The target is pyrimidine/purine nucleoside phosphorylase.

Target sequence: MLAHKTYFEGKVQSVGFERNGRRATVGVVDAGEFHFGTEAAERMTVVSGELWAKLPGESAWRAFPAGTTFEVPAKSGFDVKASVPAAYLCEFL

Starting nanobody, numbered sequentially along its chain: QVQLQESGGGLVQPGGSLRLSCAASGFTFSDSRMSWVRQAPGEGREWVSTIYWDGISKYYADSVKGRFTIARDNVKNTLYLLMDSLKSDDTAVYYCARYYGKDHDEEYWGQGTQVTVSS

Computed backbone of the complex, before any changes:
């Protein structure tokens, strides 16, 4: 059964699944600013719209339009913002 | 059982300062990220700040950066928010949360403490 989860009062929602023994989620970030912490390392691929991210060790926002990917180490985190809803694939590494 | 209890709110003039505290119990505080979240009248909850377990990694919403300081005491299991240069837009109920993020266990919230900034 697929696992639906909501975060930030529903402003971020995801559906989790497994592929080839690895956990993944597809989710949507509504307009807003959030902090995402990581337990396992994550690969984030933007599927629709655009996410802005402030990655570990960086002080500036970087834009990630649809089709782009970024990675975040385990036990770390990143700030994220969107001006309109944006969809992503998150793979746990 | 997880318990979070906020205190330190009050009425303050614009430009003033307040220090919020959150007493935590029922979990291993020193292993947890801790967050402050606020809710203004008629608004949804807004993330304010997060501090990681070691007290070094700290993150702030752009709207409070440079004015608010998050801190923690892992011996006393207490989370703090030092608020300086307060503005009327900072008026809200402030909540302590064990976790406020994607792909983690269910969030735990305190009952909140009211901060009112008015002339």
């Amino acid at each position: 059964m697929l696992a639906h989860k909501t975060y930030f009062e529903g402003k971020v929602q995801s559906v989790g699944f497994e592929r080839n023994g690895r956990r993944a989620t597809v989710g949507v970030v509504d307009a807003g600013e959030f902090h995402f912490g990581t337990e396992a390392a994550e690969r984030m691929t933007v599927v629709s719209g655009e996410l802005w991210a402030k990655l570990p060790g960086e002080s500036a926002w970087r834009a990630f339009p649809a089709g782009t990917t970024f990675e975040v180490p385990a036990k770390s985190g990143f700030d994220v913002k969107a001006s309109v809803p944006a969809a992503y694939l998150c793979e746990f590494l | 059982q997880v318990q979070l209890q906020e205190s330190g709110g009050g009425l303050v003039q614009p430009g003033g300062s307040l220090r919020l505290s959150c007493a935590a119990s029922g979990f291993t505080f020193s292993d947890s990220r801790m967050s402050w979240v606020r809710q203004a009248p008629g608004e949804g909850r807004e993330w304010v700040s997060t501090i990681y377990w070691d007290g070094i990694s700290k993150y702030y919403a752009d709207s409070v950066k440079g004015r608010f300081t998050i801190a923690r005491d892992n011996v006393k299991n207490t989370l703090y928010l030092l608020m300086d240069s307060l503005k009327s837009d900072d008026t809200a109920v402030y909540y302590c949360a064990r976790y406020y993020g994607k792909d983690h266990d269910e969030e735990y919230w305190g009952q909140g403490t009211q901060v009112t900034v008015s002339s």

All structures and binding effects described here are computed, and none comes from an experiment.

Problem: Binder Arg33, in CDR1, forms a salt bridge with target Glu39, rests against Gly37 and hydrogen-bonds to the backbone of Thr38 and Ser76. What does R33F do?

Solution: Predicted affinity is lower, so Arg33 stays. The phenylalanine lies against target Gly37 and Thr38, and binder Arg45 loses its salt bridge with target Glu9. A nonpolar ring probably cannot make up for arginine's charge and hydrogen bonds.

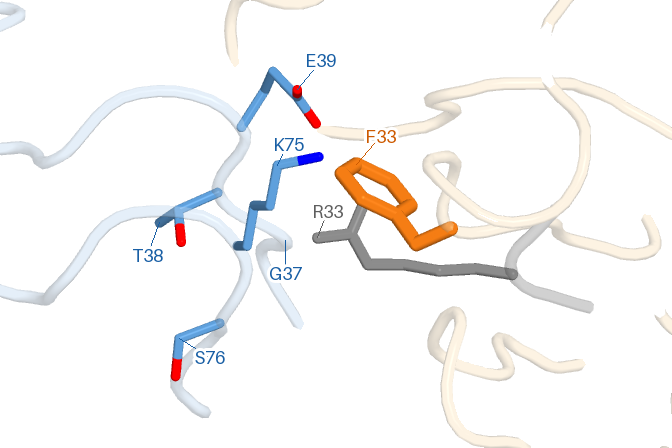
R33F, with the old side chain in gray, the new one in orange, and target residues including Gly37, Thr38 and Glu39 in blue. Throughout, dashed lines are the polar contacts of just the one model drawn; some don't hold up in repeat predictions, and the text doesn't count them.

Problem: In the binder's CDR2, Tyr52 packs against target His35 and Ser76, hydrogen-bonding to His35 and the Ser76 backbone. How does Y52L fare?

Solution: It is predicted to weaken binding greatly and is dropped. No reliable binding arrangement emerges. Leucine is hydrophobic, but it lacks the flat ring and hydroxyl that seem to suit this site.

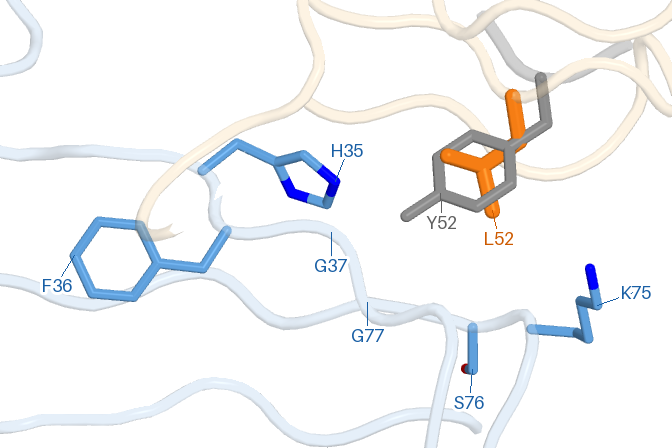
Y52L beside target His35, Ser76 and Gly77.

Problem: What if Y52E puts an acidic side chain in place of the same tyrosine, next to target His35 and Ser76?

Solution: This mutation is computed to be highly unfavorable, and Tyr52 remains. The binder cannot be placed with confidence. Glutamate can accept hydrogen bonds, but it likely replaces neither the ring's packing nor the hydroxyl's role as a donor.

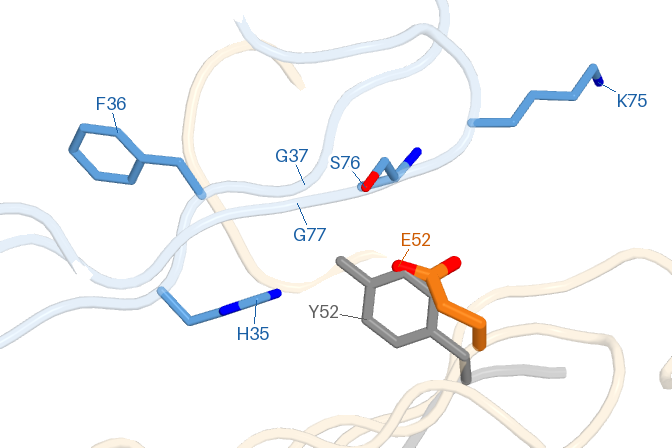
Y52E with target His35, Phe36 and Ser76.

Problem: Binder Lys102, in CDR3, lies against target Tyr7, Phe36 and Tyr88 and forms a salt bridge with Glu42. What follows from K102S?

Solution: The mutation is predicted to diminish binding and is not kept. Ser102 makes a backbone hydrogen bond to target Tyr7, but the binder shifts and its Arg33 loses the hydrogen bonds to the target backbone. Lysine probably fits because its long hydrocarbon stem passes aromatic rings while its charged tip reaches an acid.

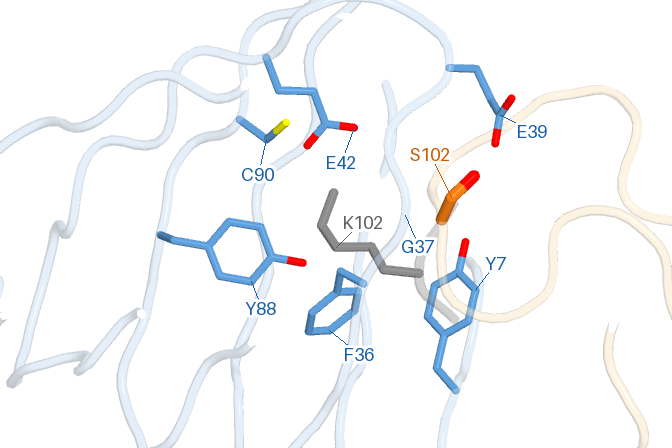
K102S among target Tyr7, Phe36, Glu42 and Tyr88.

Problem: Tyr59 of the binder's CDR2 touches target His35 and Asp79. What is the effect of Y59T?

Solution: Predicted affinity is about the same, and the best design so far keeps Tyr59. Thr59 meets target Ser76 as the binder shifts. Binder Tyr52 gains a hydrogen bond to the backbone of target Thr38, while binder Arg33 loses its bonds to the target backbone, so gains and losses may cancel.

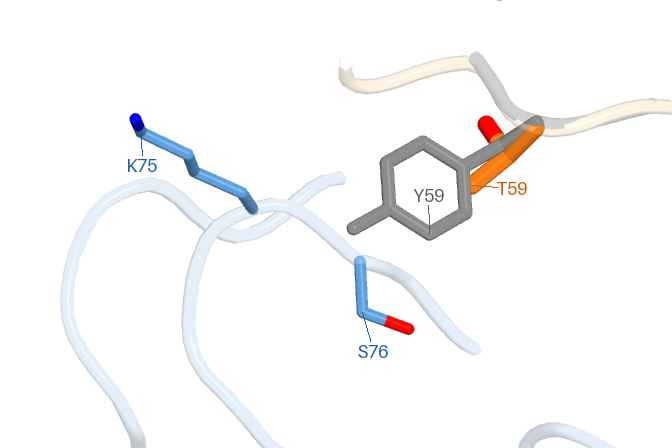
Y59T near target Lys75 and Ser76, with the earlier binder overlaid on the new pose.

Problem: Y52N swaps the binder tyrosine that contacts target His35 and Ser76 for a small, neutral amide. What happens in this round?

Solution: Predicted affinity is far lower, and the mutation is set aside. The modelled complex is too uncertain to show contacts. Asparagine can donate and accept hydrogen bonds, so this result, with those for leucine and glutamate, suggests that tyrosine's reach and ring matter.

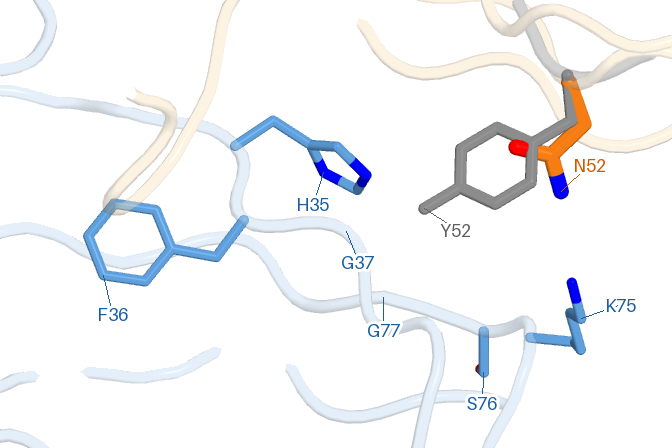
Y52N overlaid on the earlier pose, near target His35 and Ser76.

Problem: Binder His104, in CDR3, leans on target Glu39. How does H104F compare?

Solution: It is predicted to weaken binding sharply, so His104 is retained. No dependable pose is found. A polar ring may suit the neighboring acid better than a purely hydrophobic one, though that contact hardly explains so large an effect.

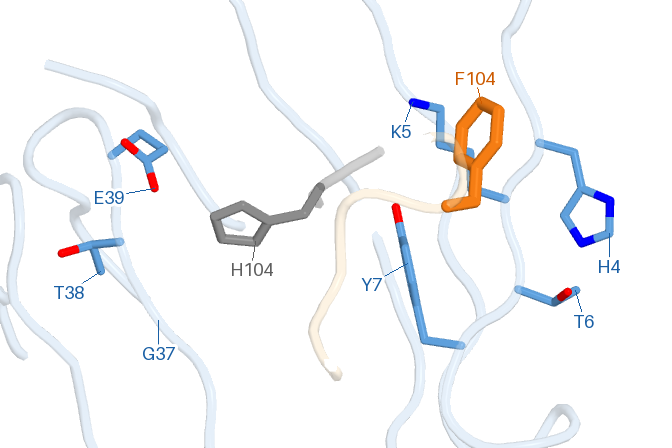
H104F overlaid on the earlier pose, with target Lys5, Tyr7 and Glu39.

Problem: Thr50 in the binder's CDR2 sits against target His35. What does T50N bring?

Solution: The change is computed to be strongly unfavorable and is discarded. The binder's position on the target becomes uncertain. Threonine's compact shape may be what fits here, where binder Trp47, Tyr52 and Tyr59 also gather around the target histidine.

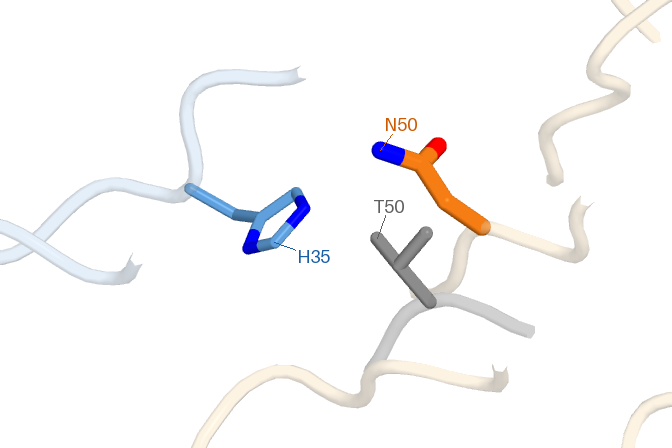
T50N next to target His35.

Problem: Binder Tyr100, in CDR3, has no steady contact with the target. What comes of Y100L?

Solution: Predicted affinity is much higher, and this variant becomes the best design so far. Leu100 packs against target Phe8, and binder Glu107 gains a hydrogen bond to that residue's backbone. The smaller hydrophobic side chain probably fits against the ring and lets the loop settle onto the target.

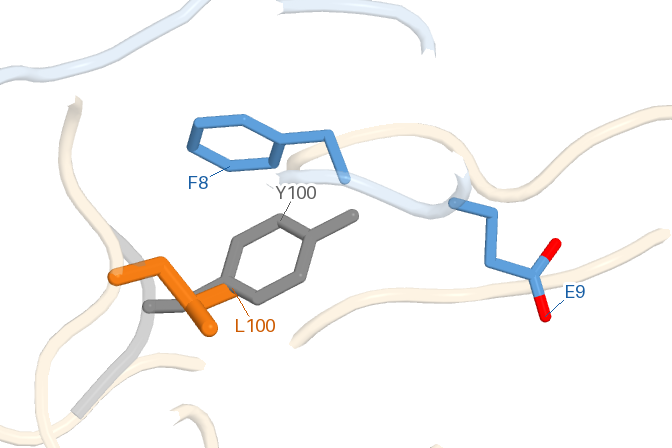
Y100L with target Phe8 and Glu9.

Problem: With Y100L carried forward, what does T50I do to the binder threonine that touches target His35?

Solution: It is predicted to diminish binding greatly, and Thr50 stays. The binder shifts, Ile50 finds no lasting contact, and binder Arg45 loses its salt bridge with target Glu9. Isoleucine is branched like threonine, so its extra bulk or missing hydroxyl may be responsible.

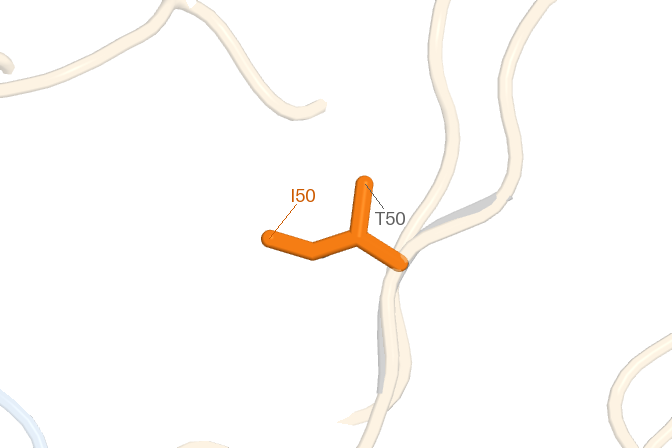
T50I, with the earlier binder overlaid on the new pose.

Problem: Binder Arg33 pairs with target Glu39, touches Gly37 and bonds to the backbone of Thr38 and Ser76. How does R33V turn out?

Solution: Predicted affinity is far lower than for the best design so far, which stands. The variant has no well-defined placement. Valine is short and uncharged, so it presumably leaves all of arginine's polar partners unserved.

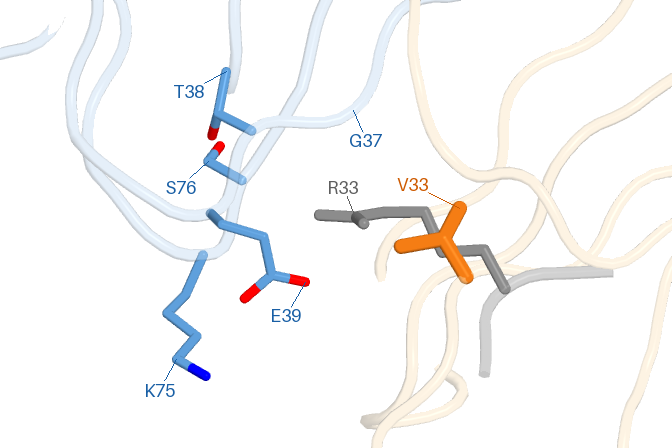
R33V near target Thr38, Glu39 and Ser76.

Problem: T50Y introduces an aromatic ring where binder Thr50 meets target His35. What is the result?

Solution: A large weakening of binding is predicted, and the mutation is left behind. No trustworthy complex emerges, perhaps because the ring crowds the site. Asparagine, isoleucine and tyrosine differ in chemistry but are all larger than threonine, which suggests that space is tight.

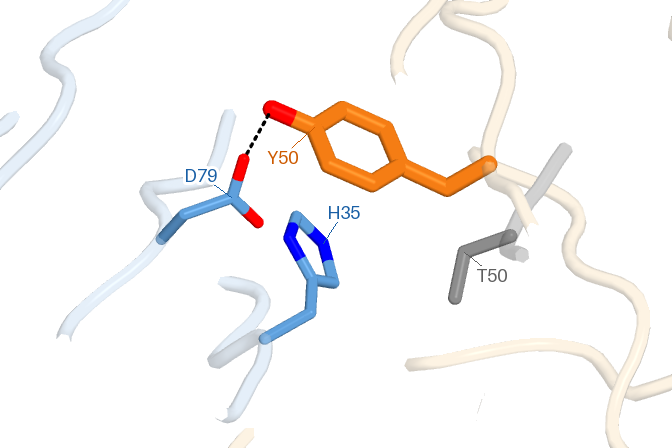
T50Y with target His35 and Asp79.

Problem: In the best design so far, binder Asp103 of CDR3 hydrogen-bonds to target Ser14 and Thr25, packs against Thr25 and Phe92, and bonds to Tyr7 through its own backbone. What does D103S change?

Solution: It is computed to be very unfavorable, so Asp103 is kept. Ser103 retains only the contact with target Phe92, and binder Glu107 comes away from target Tyr7. Serine's short hydroxyl side chain probably cannot sustain the carboxylate's hydrogen-bond network.

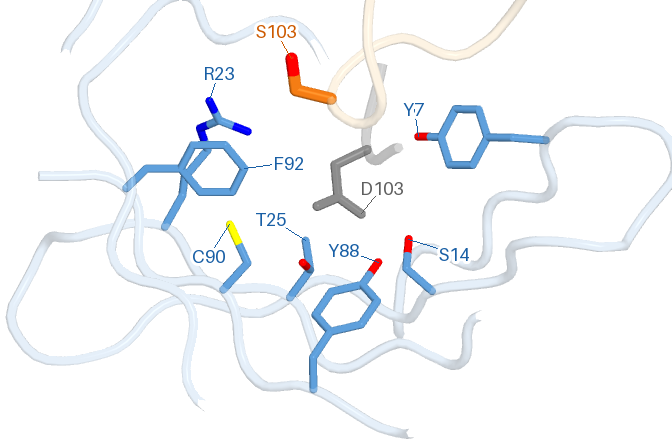
D103S among target Tyr7, Ser14, Thr25 and Phe92.

Problem: R33Q puts a neutral, polar side chain where binder Arg33 engages target Glu39, Gly37 and the backbone of Thr38 and Ser76. How does this round go?

Solution: The mutation is predicted to diminish binding severely and is not adopted. Its contacts cannot be modelled reliably. Phenylalanine, valine and glutamine all lack arginine's positive charge and long reach, which are the likely requirements.

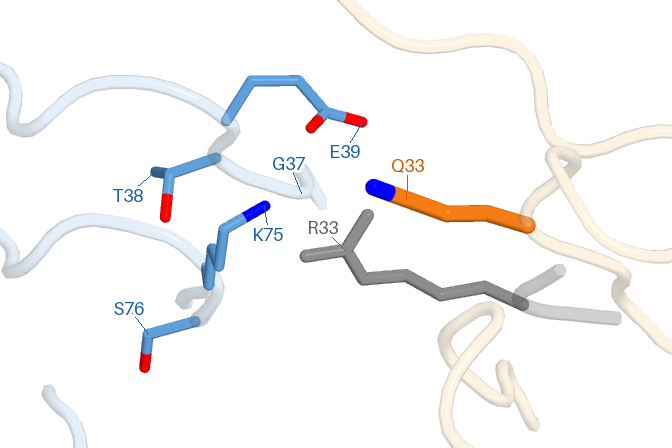
R33Q beside target Gly37, Thr38, Glu39 and Ser76.

Problem: With Leu100 in place, binder Lys102 lies against target Phe36, Met44 and Tyr88 and pairs with Glu42. What does K102S do in this setting?

Solution: Predicted affinity is again lower, and Lys102 remains. Ser102 makes a backbone hydrogen bond to target Lys5, which apparently does not repay the lost packing and salt bridge.

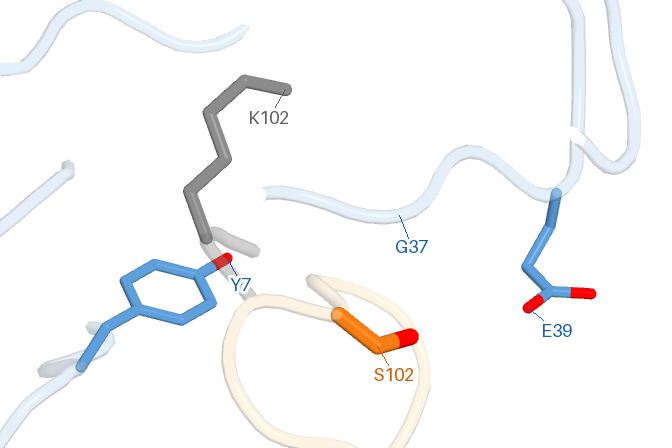
K102S near target Tyr7, Gly37 and Glu39, with the earlier binder overlaid on the new pose.

Problem: Binder Tyr99, in CDR3, hydrogen-bonds to the backbone of target Gly37. What is the effect of Y99L?

Solution: It is predicted to strengthen binding and is carried forward. Leu99 only grazes target Phe8, but binder Val37 now packs against that ring. Binder Leu100 gains a backbone-to-backbone hydrogen bond with target Gly37 and rests on target Glu39. The benefit seems largely indirect, with the smaller side chain making room for its neighbors.

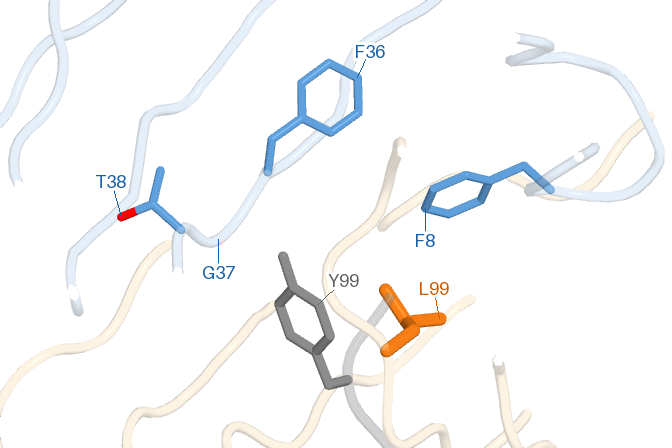
Y99L with target Phe8, Phe36 and Gly37.

The best design overall is Y99L+Y100L, with a confidently modelled interface and a predicted affinity much higher than that of the starting nanobody.

Final sequence: QVQLQESGGGLVQPGGSLRLSCAASGFTFSDSRMSWVRQAPGEGREWVSTIYWDGISKYYADSVKGRFTIARDNVKNTLYLLMDSLKSDDTAVYYCARLLGKDHDEEYWGQGTQVTVSS

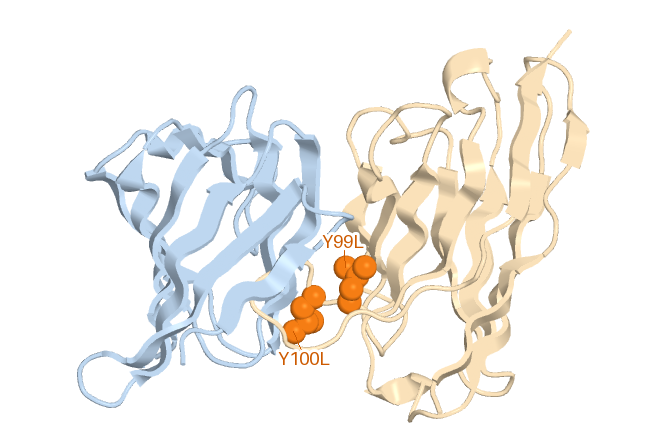
The final complex, with the target in pale blue, the binder in pale orange and the Y99L+Y100L side chains as orange spheres.

Against this target, the predictions favor leucine over tyrosine at binder positions 99 and 100. In the final model, CDR3 meets the backbone of target Gly37, while the binder's framework residues Val37, Trp47 and Trp109 pack around target Phe8.

They also favor keeping the binder's charged anchors: Arg33 for target Glu39 and the nearby backbone, Lys102 for target Glu42 and its hydrophobic neighbors, and Asp103 for hydrogen bonds with target Ser14 and Thr25. Around target His35, they favor a hydroxyl-bearing aromatic ring at binder position 52 and a compact threonine at 50, while position 59 accepts threonine with little computed change.

The changes to avoid in the binder, by these predictions, are neutral replacements for Arg33, serine in place of Lys102 or Asp103, nonaromatic residues at 52, larger side chains at 50, and phenylalanine in place of His104.